Scientist: The surface in question is a mostly helical stretch of an Arc family DNA-binding protein from Stenotrophomonas, covered by a 74-residue minibinder.

The target is: MTADAPHFKIRLPRTLKAKLDQASRLSGLSITAEIVYRLEDSFASIETKMLEHRFDELDTVNREIDDLQAFIDKGDADKQAIENARTQLQSLQRWHELLIDQVSHLTMEVSKQQEQSPPKRASRK

The starting binder is: SLIEKLIKFLEAIIKFGESSIKYIKRLLEEAGDDEDELLEVLASIRKQSRLFARAVRQGPRAAIFLARKLKEKQ

Co-folded model of the target and the binder:
């Protein structure tokens, strides 16, 4: 039999409650589990938050590279437009390489944080 | 080289997976049968799995881009 944590009540704006209800339906988890997850996520380390932002940037850059490559491969634009697109593609490819390096670094930092952070749940000694 | 950077990226992903498993196991051991602490364990699994999946998805994309770059070499 498990002892319960202290309870508290909060009031939520109607639209926020609706968002939590939707998240609960989509994940199949209880509303309490969704709240706990989102609160824990909000306290993530700066390195973890930076890593998430780098993934968002990679998603954008990946799409832009694919779009430029498709434009170039189609090949029915004039030569100046194709040349401009190739130059832009080179710049995006260099940026992509930088992002991959940053993600590698941040991923290692987050791993070190997990290894160094004892999972102490009890605030009692 | 760019290929070596991809290998280092994959190594970072594997290290993260191993670190995450160790971390989650420690949380689970400390949680025991406490339902509230088990919710935090599940939150950690959800977060770590999401980050791992995001990282893993970048590998194939990066390899495709590198292959295209090699075809463009003069």
């Amino acid at each position: 039999m498990t002892a319960d944590a202290p309870h508290f009540k909060i009031r939520l704006p109607r639209t926020l409650k609706a968002k939590l209800d939707q998240a609960s339906r989509l994940s199949g988890l209880s509303i309490t589990a969704e709240i706990v997850y989102r609160l824990e996520d909000s306290f993530a380390s700066i390195e973890t938050k930076m890593l998430e932002h780098r993934f968002d940037e990679l998603d954008t850059v990946n799409r832009e590279i694919d779009d430029l490559q498709a434009f170039i491969d189609k090949g029915d634009a004039d030569k100046q437009a194709i040349e401009n697109a190739r130059t832009q593609l080179q710049s995006l490819q260099r940026w992509h390489e930088l992002l991959i390096d940053q993600v590698s670094h941040l991923t290692m930092e987050v791993s070190k944080q997990q290894e160094q952070s004892p999972p102490k749940r009890a605030s009692r000694k | 080289s760019l290929i070596e950077k991809l290998i280092k990226f994959l190594e970072a992903i594997i290290k993260f997976g191993e670190s995450s498993i160790k971390y989650i196991k420690r949380l689970l051991e400390e949680a025991g049968d406490d339902e509230d602490e088990l919710l935090e364990v599940l939150a950690s699994i959800r977060k770590q799995s999401r980050l791992f999946a995001r990282a893993v998805r970048q590998g194939p994309r990066a390899a495709i881009f590198l292959a295209r770059k090699l075809k463009e070499k003069q």

What does that surface offer?

Colleague: The binder's first helix lies along target residues Glu97 to Pro119, a mix of nonpolar, polar and acidic side chains. Its second helix crosses target Tyr37 and Phe55 and an acidic stretch that includes Asp41, Glu52 and Asp66. All the complexes here are computed models, and the binding outcomes are predictions drawn from them, not measurements.

Scientist: Is binding to the target diminished in the p.Ser19Asp mutant?

Colleague: Yes, it is predicted to be greatly diminished. Ser19, in the binder's first helix, hydrogen-bonds to target Gln114 and the backbone of Ser111. Aspartate still bonds to Ser111, but loses the Gln114 bond and puts a negative charge beside target Glu115. That repulsion probably contributes, and serine stays.

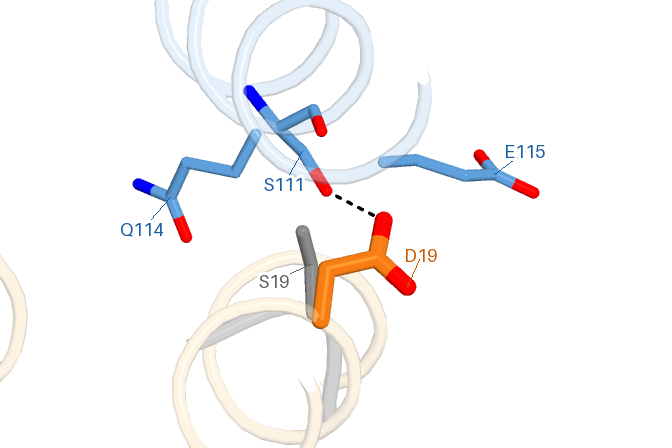
The p.Ser19Asp change, with the old side chain gray, the new one orange, and target Ser111, Gln114 and Glu115 blue. Only one of the repeated predictions is pictured each time, with dashes for its possible hydrogen bonds; the text goes by what most predictions agree on, which may be fewer bonds.

Scientist: Is the p.Ser20Arg mutant a stronger binder?

Colleague: No, it's predicted to be far weaker. Binder Ser20 also hydrogen-bonds to target Gln114, and with arginine there, no reliable bound arrangement emerges. The long side chain may not fit where serine does.

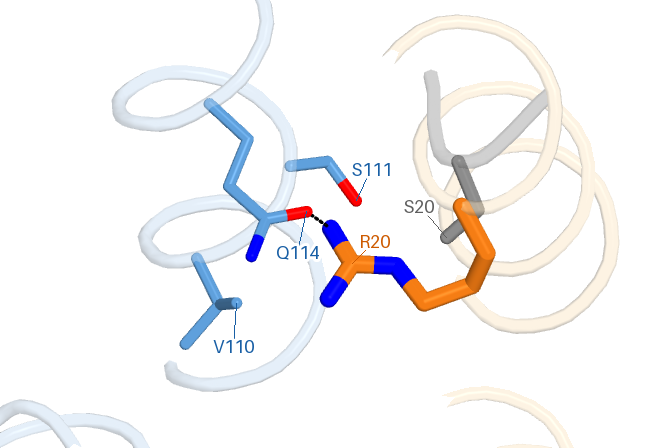
The p.Ser20Arg change beside target Val110, Ser111 and Gln114.

Scientist: Is binding gained or reduced with p.Glu37Gln?

Colleague: Neither; predicted binding is about unchanged. Glu37, early in the binder's second helix, rests against target Arg121, whereas glutamine has no lasting partner. That contact seems dispensable, and the change isn't kept.

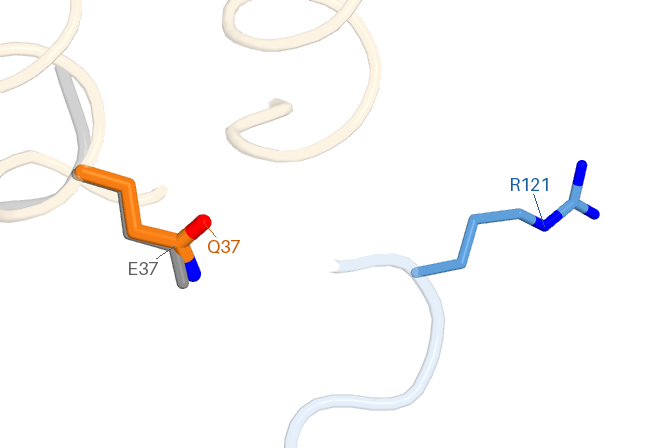
The p.Glu37Gln change with target Arg121.

Scientist: Give a verdict on p.Ala12Leu: tighter, looser, or the same binding?

Colleague: Much looser, by prediction. Ala12, in the binder's first helix, nestles against target Ser104, Thr107 and Met108. The leucine mutant can't be placed with confidence, which suggests there is room for a methyl group and little more.

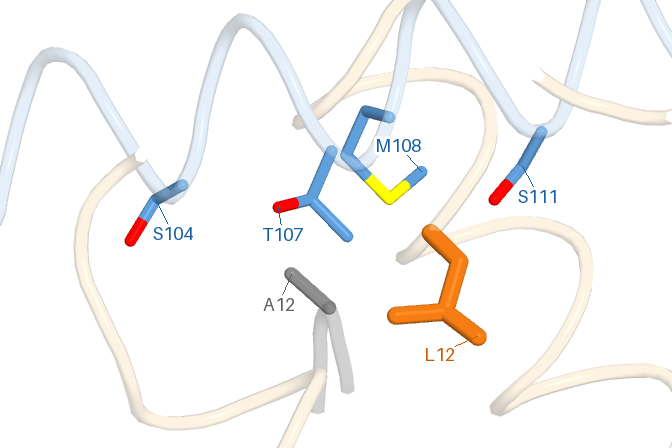
The p.Ala12Leu mutant laid onto the earlier pose, with target Ser104, Thr107, Met108 and Ser111.

Scientist: Does p.Glu37Tyr diminish binding?

Colleague: No, modelled binding is essentially undiminished. Tyrosine leans on target Arg121 as glutamate does, so this binder position apparently needs no negative charge. With no gain either, the starting design stands.

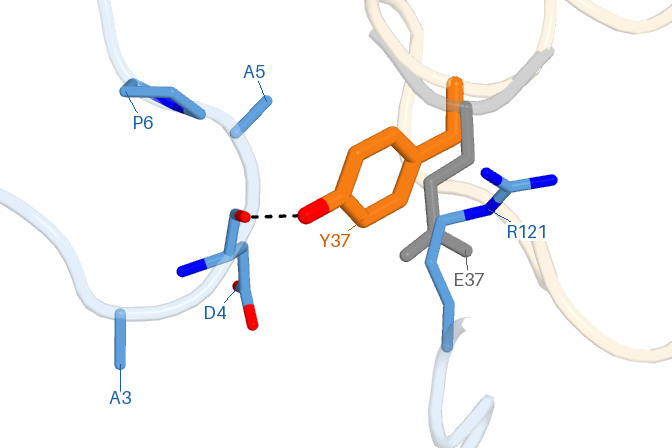
The p.Glu37Tyr change near target Ala3 to Pro6 and Arg121.

Scientist: Does p.Phe16Ser make a stronger binder?

Colleague: No, a far weaker one is expected. Phe16, midway along the binder's first helix, covers target Thr107 and Val110. Serine gives no convincing complex, probably because a small polar group can't replace the ring on that largely nonpolar patch.

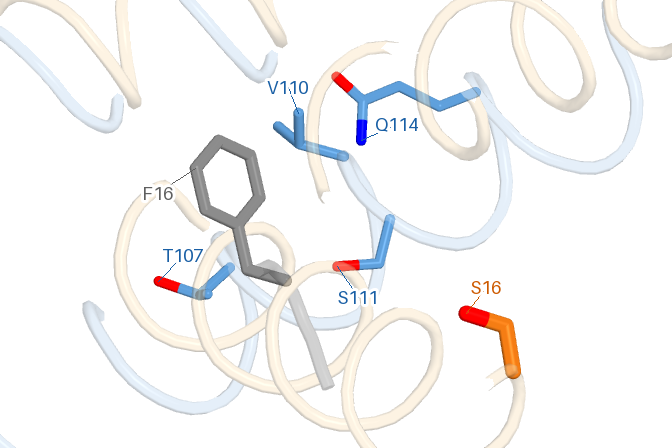
The p.Phe16Ser mutant laid onto the earlier pose, with target Thr107, Val110, Ser111 and Gln114.

Scientist: With p.Ala55Leu, is binding gained or reduced?

Colleague: Gained, the prediction says. Ala55, in the binder's second helix, touches target Phe55. Leucine keeps that contact and reaches target Thr107 too, plausibly filling spare room with nonpolar bulk. Elsewhere, binder Leu42 now meets target Leu29. This becomes the best design so far, and the next changes build on it.

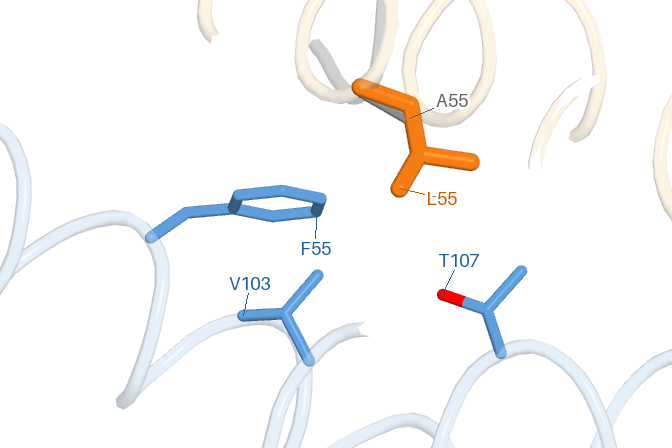
The p.Ala55Leu change among target Phe55, Val103 and Thr107.

Scientist: What's the verdict on p.Phe16Arg + p.Arg54Glu: tighter, looser, or the same?

Colleague: Far looser in the prediction, with no trustworthy placement. The binder gives up its ring on target Thr107 and Val110. It also loses second-helix Arg54, which lies against target Phe55 and forms salt bridges with Glu52, Asp56 and Asp59. Charge on a nonpolar patch and an acid among acids could both hurt, but their shares can't be separated here.

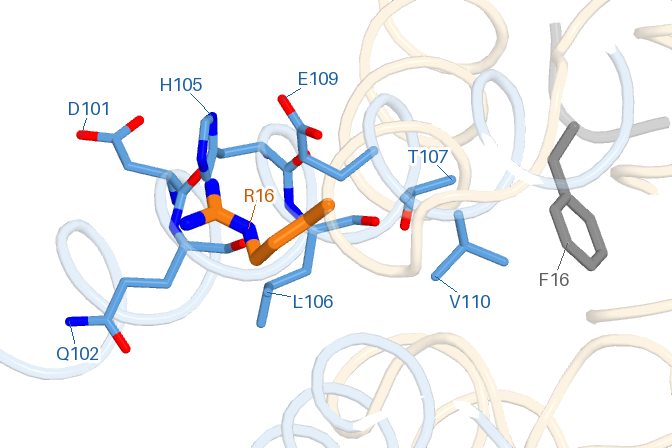
The p.Phe16Arg change, with the mutant laid onto the earlier pose, near target Leu106, Thr107 and Val110.

Scientist: Is binding diminished in the p.Phe65His mutant?

Colleague: Yes, computed binding is diminished. Phe65, late in the binder's second helix, sits against target Ile65 and His96. Histidine keeps those contacts and adds a hydrogen bond to target Asn62, so the local contacts don't explain the drop. Farther off, binder Gln58 gains a bond to target Asp59, but binder Ser20 lets go of target Gln114, and binder Leu42 and Arg46 leave target Leu29.

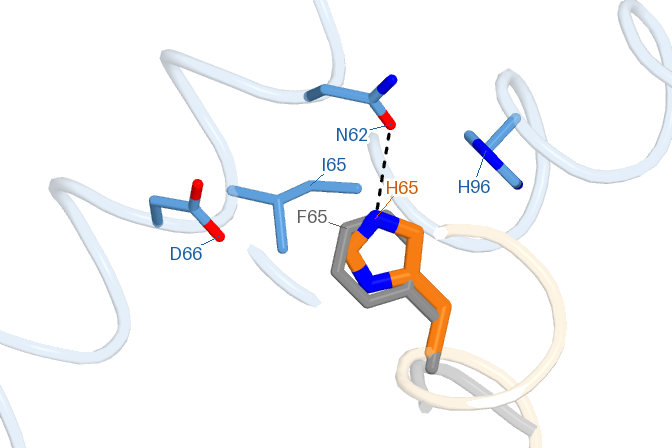
The p.Phe65His change beside target Asn62, Ile65, Asp66 and His96.

Scientist: Is the p.Lys15Tyr mutant a stronger binder?

Colleague: No, it's modelled as much weaker. Lys15, in the binder's first helix, lies along target Met108 and forms a salt bridge with Glu115. Tyrosine can't supply that charge, which may be why the mutant finds no dependable position.

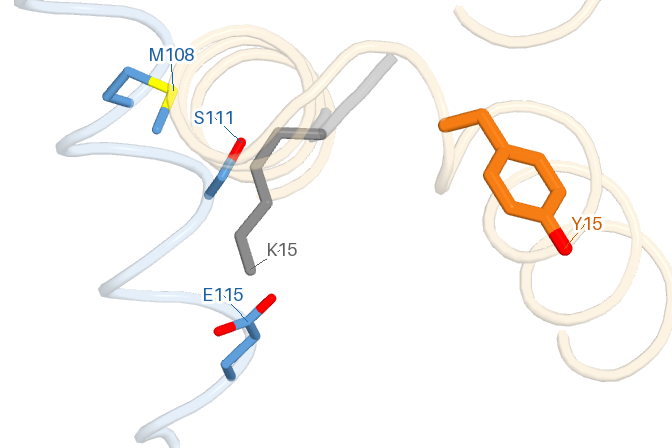
The p.Lys15Tyr mutant laid onto the earlier pose, with target Met108, Ser111 and Glu115.

Scientist: Is binding gained or reduced with p.Lys15Ile?

Colleague: Sharply reduced, by prediction, and again the placement is uncertain. Isoleucine could in principle suit target Met108, but it can't pair with Glu115. Nonpolar surface alone seems insufficient, so lysine stays.

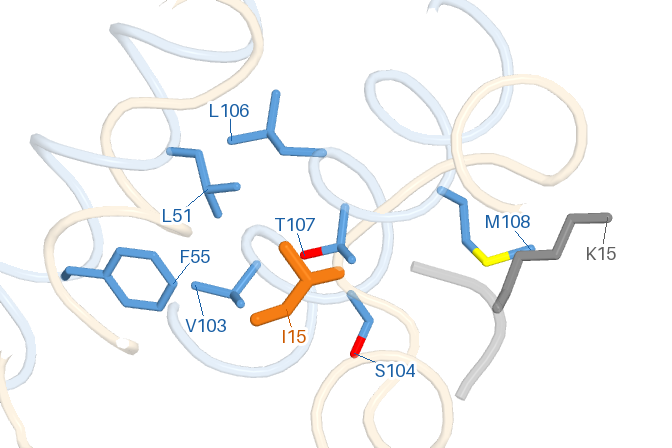
The p.Lys15Ile mutant laid onto the earlier pose, with target residues including Phe55, Thr107 and Met108.

Scientist: Give a verdict on p.Lys47Ile: tighter, looser, or the same?

Colleague: Tighter, as modelled. In the best design so far, Lys47 of the binder's second helix only grazes target Tyr37, Asp41 and Thr48. Isoleucine settles against target Tyr37, Glu40 and Asp41, while binder Arg50 gains a hydrogen bond to that tyrosine and a salt bridge with that aspartate. Compact packing seems worth more here than a loosely held charge. The change is carried forward with p.Ala55Leu.

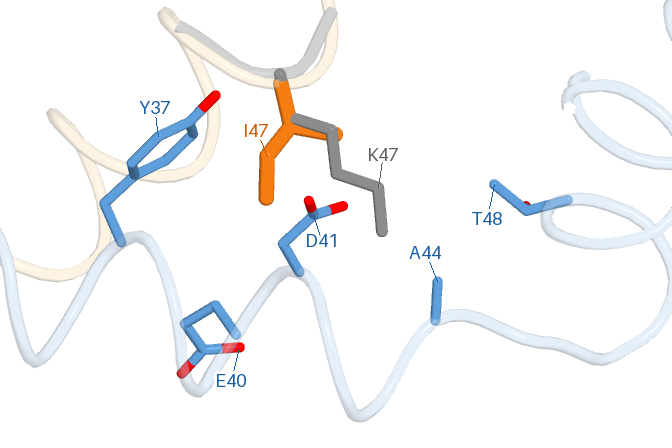
The p.Lys47Ile change among target Tyr37, Glu40, Asp41, Ala44 and Thr48.

Scientist: On this new background, does p.Phe65His diminish binding?

Colleague: No, predicted binding is about undiminished. Histidine again keeps the phenylalanine's contacts with target Ile65 and His96 and bonds to Asn62, this time with no losses elsewhere. Its effect seems to depend on the rest of the binder. It offers no gain, so phenylalanine remains.

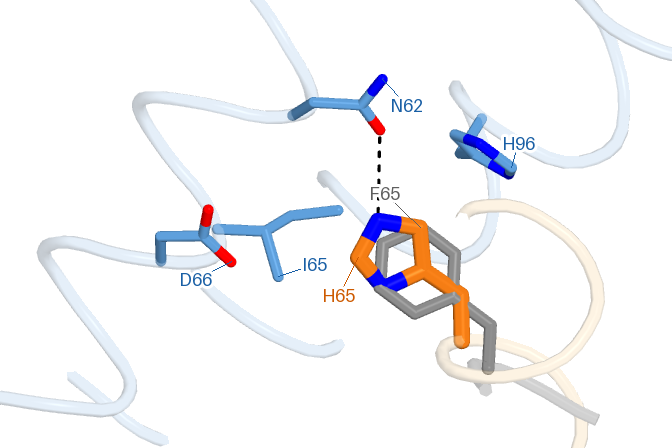
The p.Phe65His change with target Asn62, Ile65, Asp66 and His96.

Scientist: And does p.Lys15Tyr make a stronger binder on this background?

Colleague: No, a far weaker one is predicted. Lysine touches target Met108 and Ser111 and pairs with Glu115. With tyrosine, the binder sits differently and the new ring makes no stable contact, again suggesting that the charge pair matters.

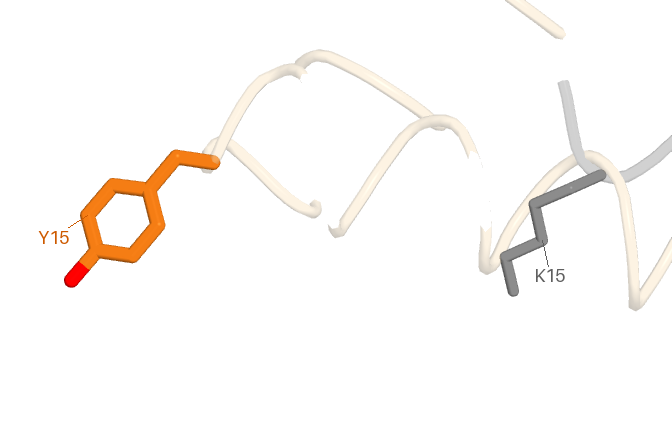
The p.Lys15Tyr change, with the old binder laid onto the new pose and no target residue near enough to draw.

Scientist: Is binding gained or reduced with p.Asp36Glu?

Colleague: Neither; it's computed to be about unchanged. Asp36, at the start of the binder's second helix, just brushes target Ala5. The longer glutamate makes fuller contact, to no evident benefit, and isn't adopted.

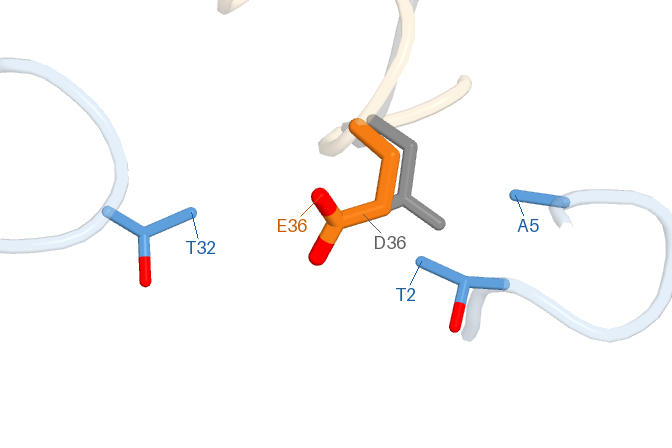
The p.Asp36Glu change near target Thr2, Ala5 and Thr32.

Scientist: Your verdict on p.Pro60Ala + p.Lys69Arg: tighter, looser, or the same?

Colleague: Tighter, according to the prediction. Both lie in the binder's second helix. Lys69 hardly reaches target Glu97, whereas arginine forms a salt bridge with it and rests on target Gln93. Position 60 has no steady target contact before or after, though removing proline may regularize the helix. Binder Gln58 also gains target Phe55 and Asp59, and binder Arg68 pairs with target Asp66, while binder Arg61 loses a bond to the backbone of target Asn62. Neither change can be credited alone, and both are kept.

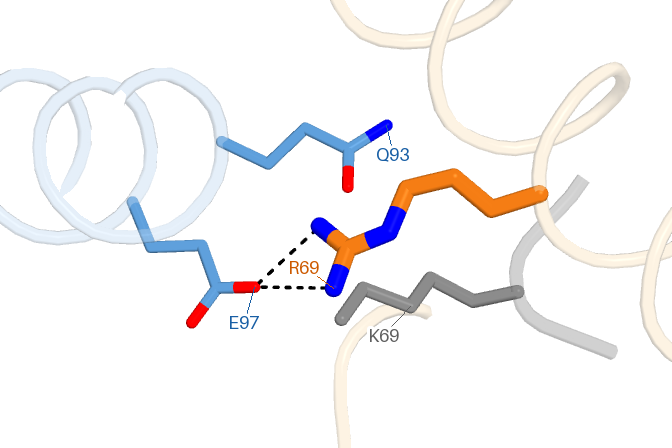
The p.Lys69Arg change beside target Gln93 and Glu97.

Scientist: Is binding diminished in the p.Leu2Glu mutant?

Colleague: No, it's expected to stay about the same. Leu2, at the start of the binder's first helix, touches target Glu97. Glutamate puts like charges together there, and binder Lys5 loses its salt bridge with target Asp101. The contacts don't explain why that costs so little. Leucine is retained.

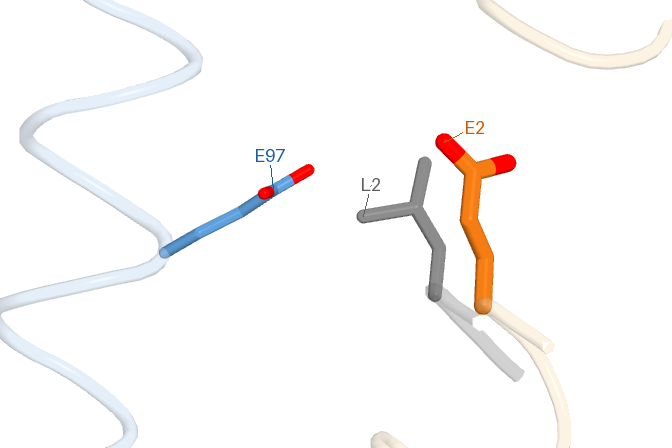
The p.Leu2Glu change with target Glu97.

Scientist: Which design comes out best overall?

Colleague: The one carrying p.Lys47Ile + p.Ala55Leu + p.Pro60Ala + p.Lys69Arg. It is predicted to bind far better than the start, with a confidently modelled interface.

Its sequence is: SLIEKLIKFLEAIIKFGESSIKYIKRLLEEAGDDEDELLEVLASIRIQSRLFARLVRQGARAAIFLARRLKEKQ

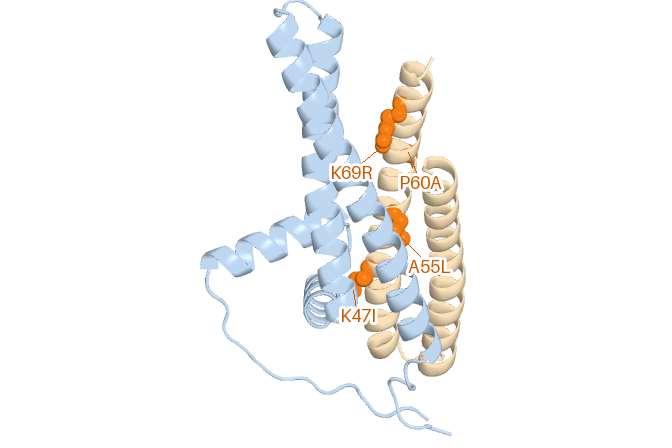
The whole final complex, with the target pale blue, the binder pale orange, and side chains that differ from the start as orange spheres.

Scientist: So what does this target want from a binder?

Colleague: On the binder's first helix, the predictions favor small residues at 12 and 20, a neutral hydrogen-bonding serine at 19, phenylalanine at 16 over target Thr107 and Val110, and a positive lysine at 15 for target Glu115.

On the second helix, they favor branched nonpolar side chains: Ile47 against target Tyr37, and Leu55 against target Phe55 and Thr107. Binder Ala60 and Arg69 are favored as a pair. Binder arginines at 46, 50, 54, 61 and 68 meet the target's acids, though none is examined alone. Binder positions 2, 36 and 37 tolerate the changes tried, while histidine at 65 is neutral at best.

The predictions argue against bulk at binder positions 12 and 20, an acid at 19, a small polar residue at 16, and losing the positive charge at 15.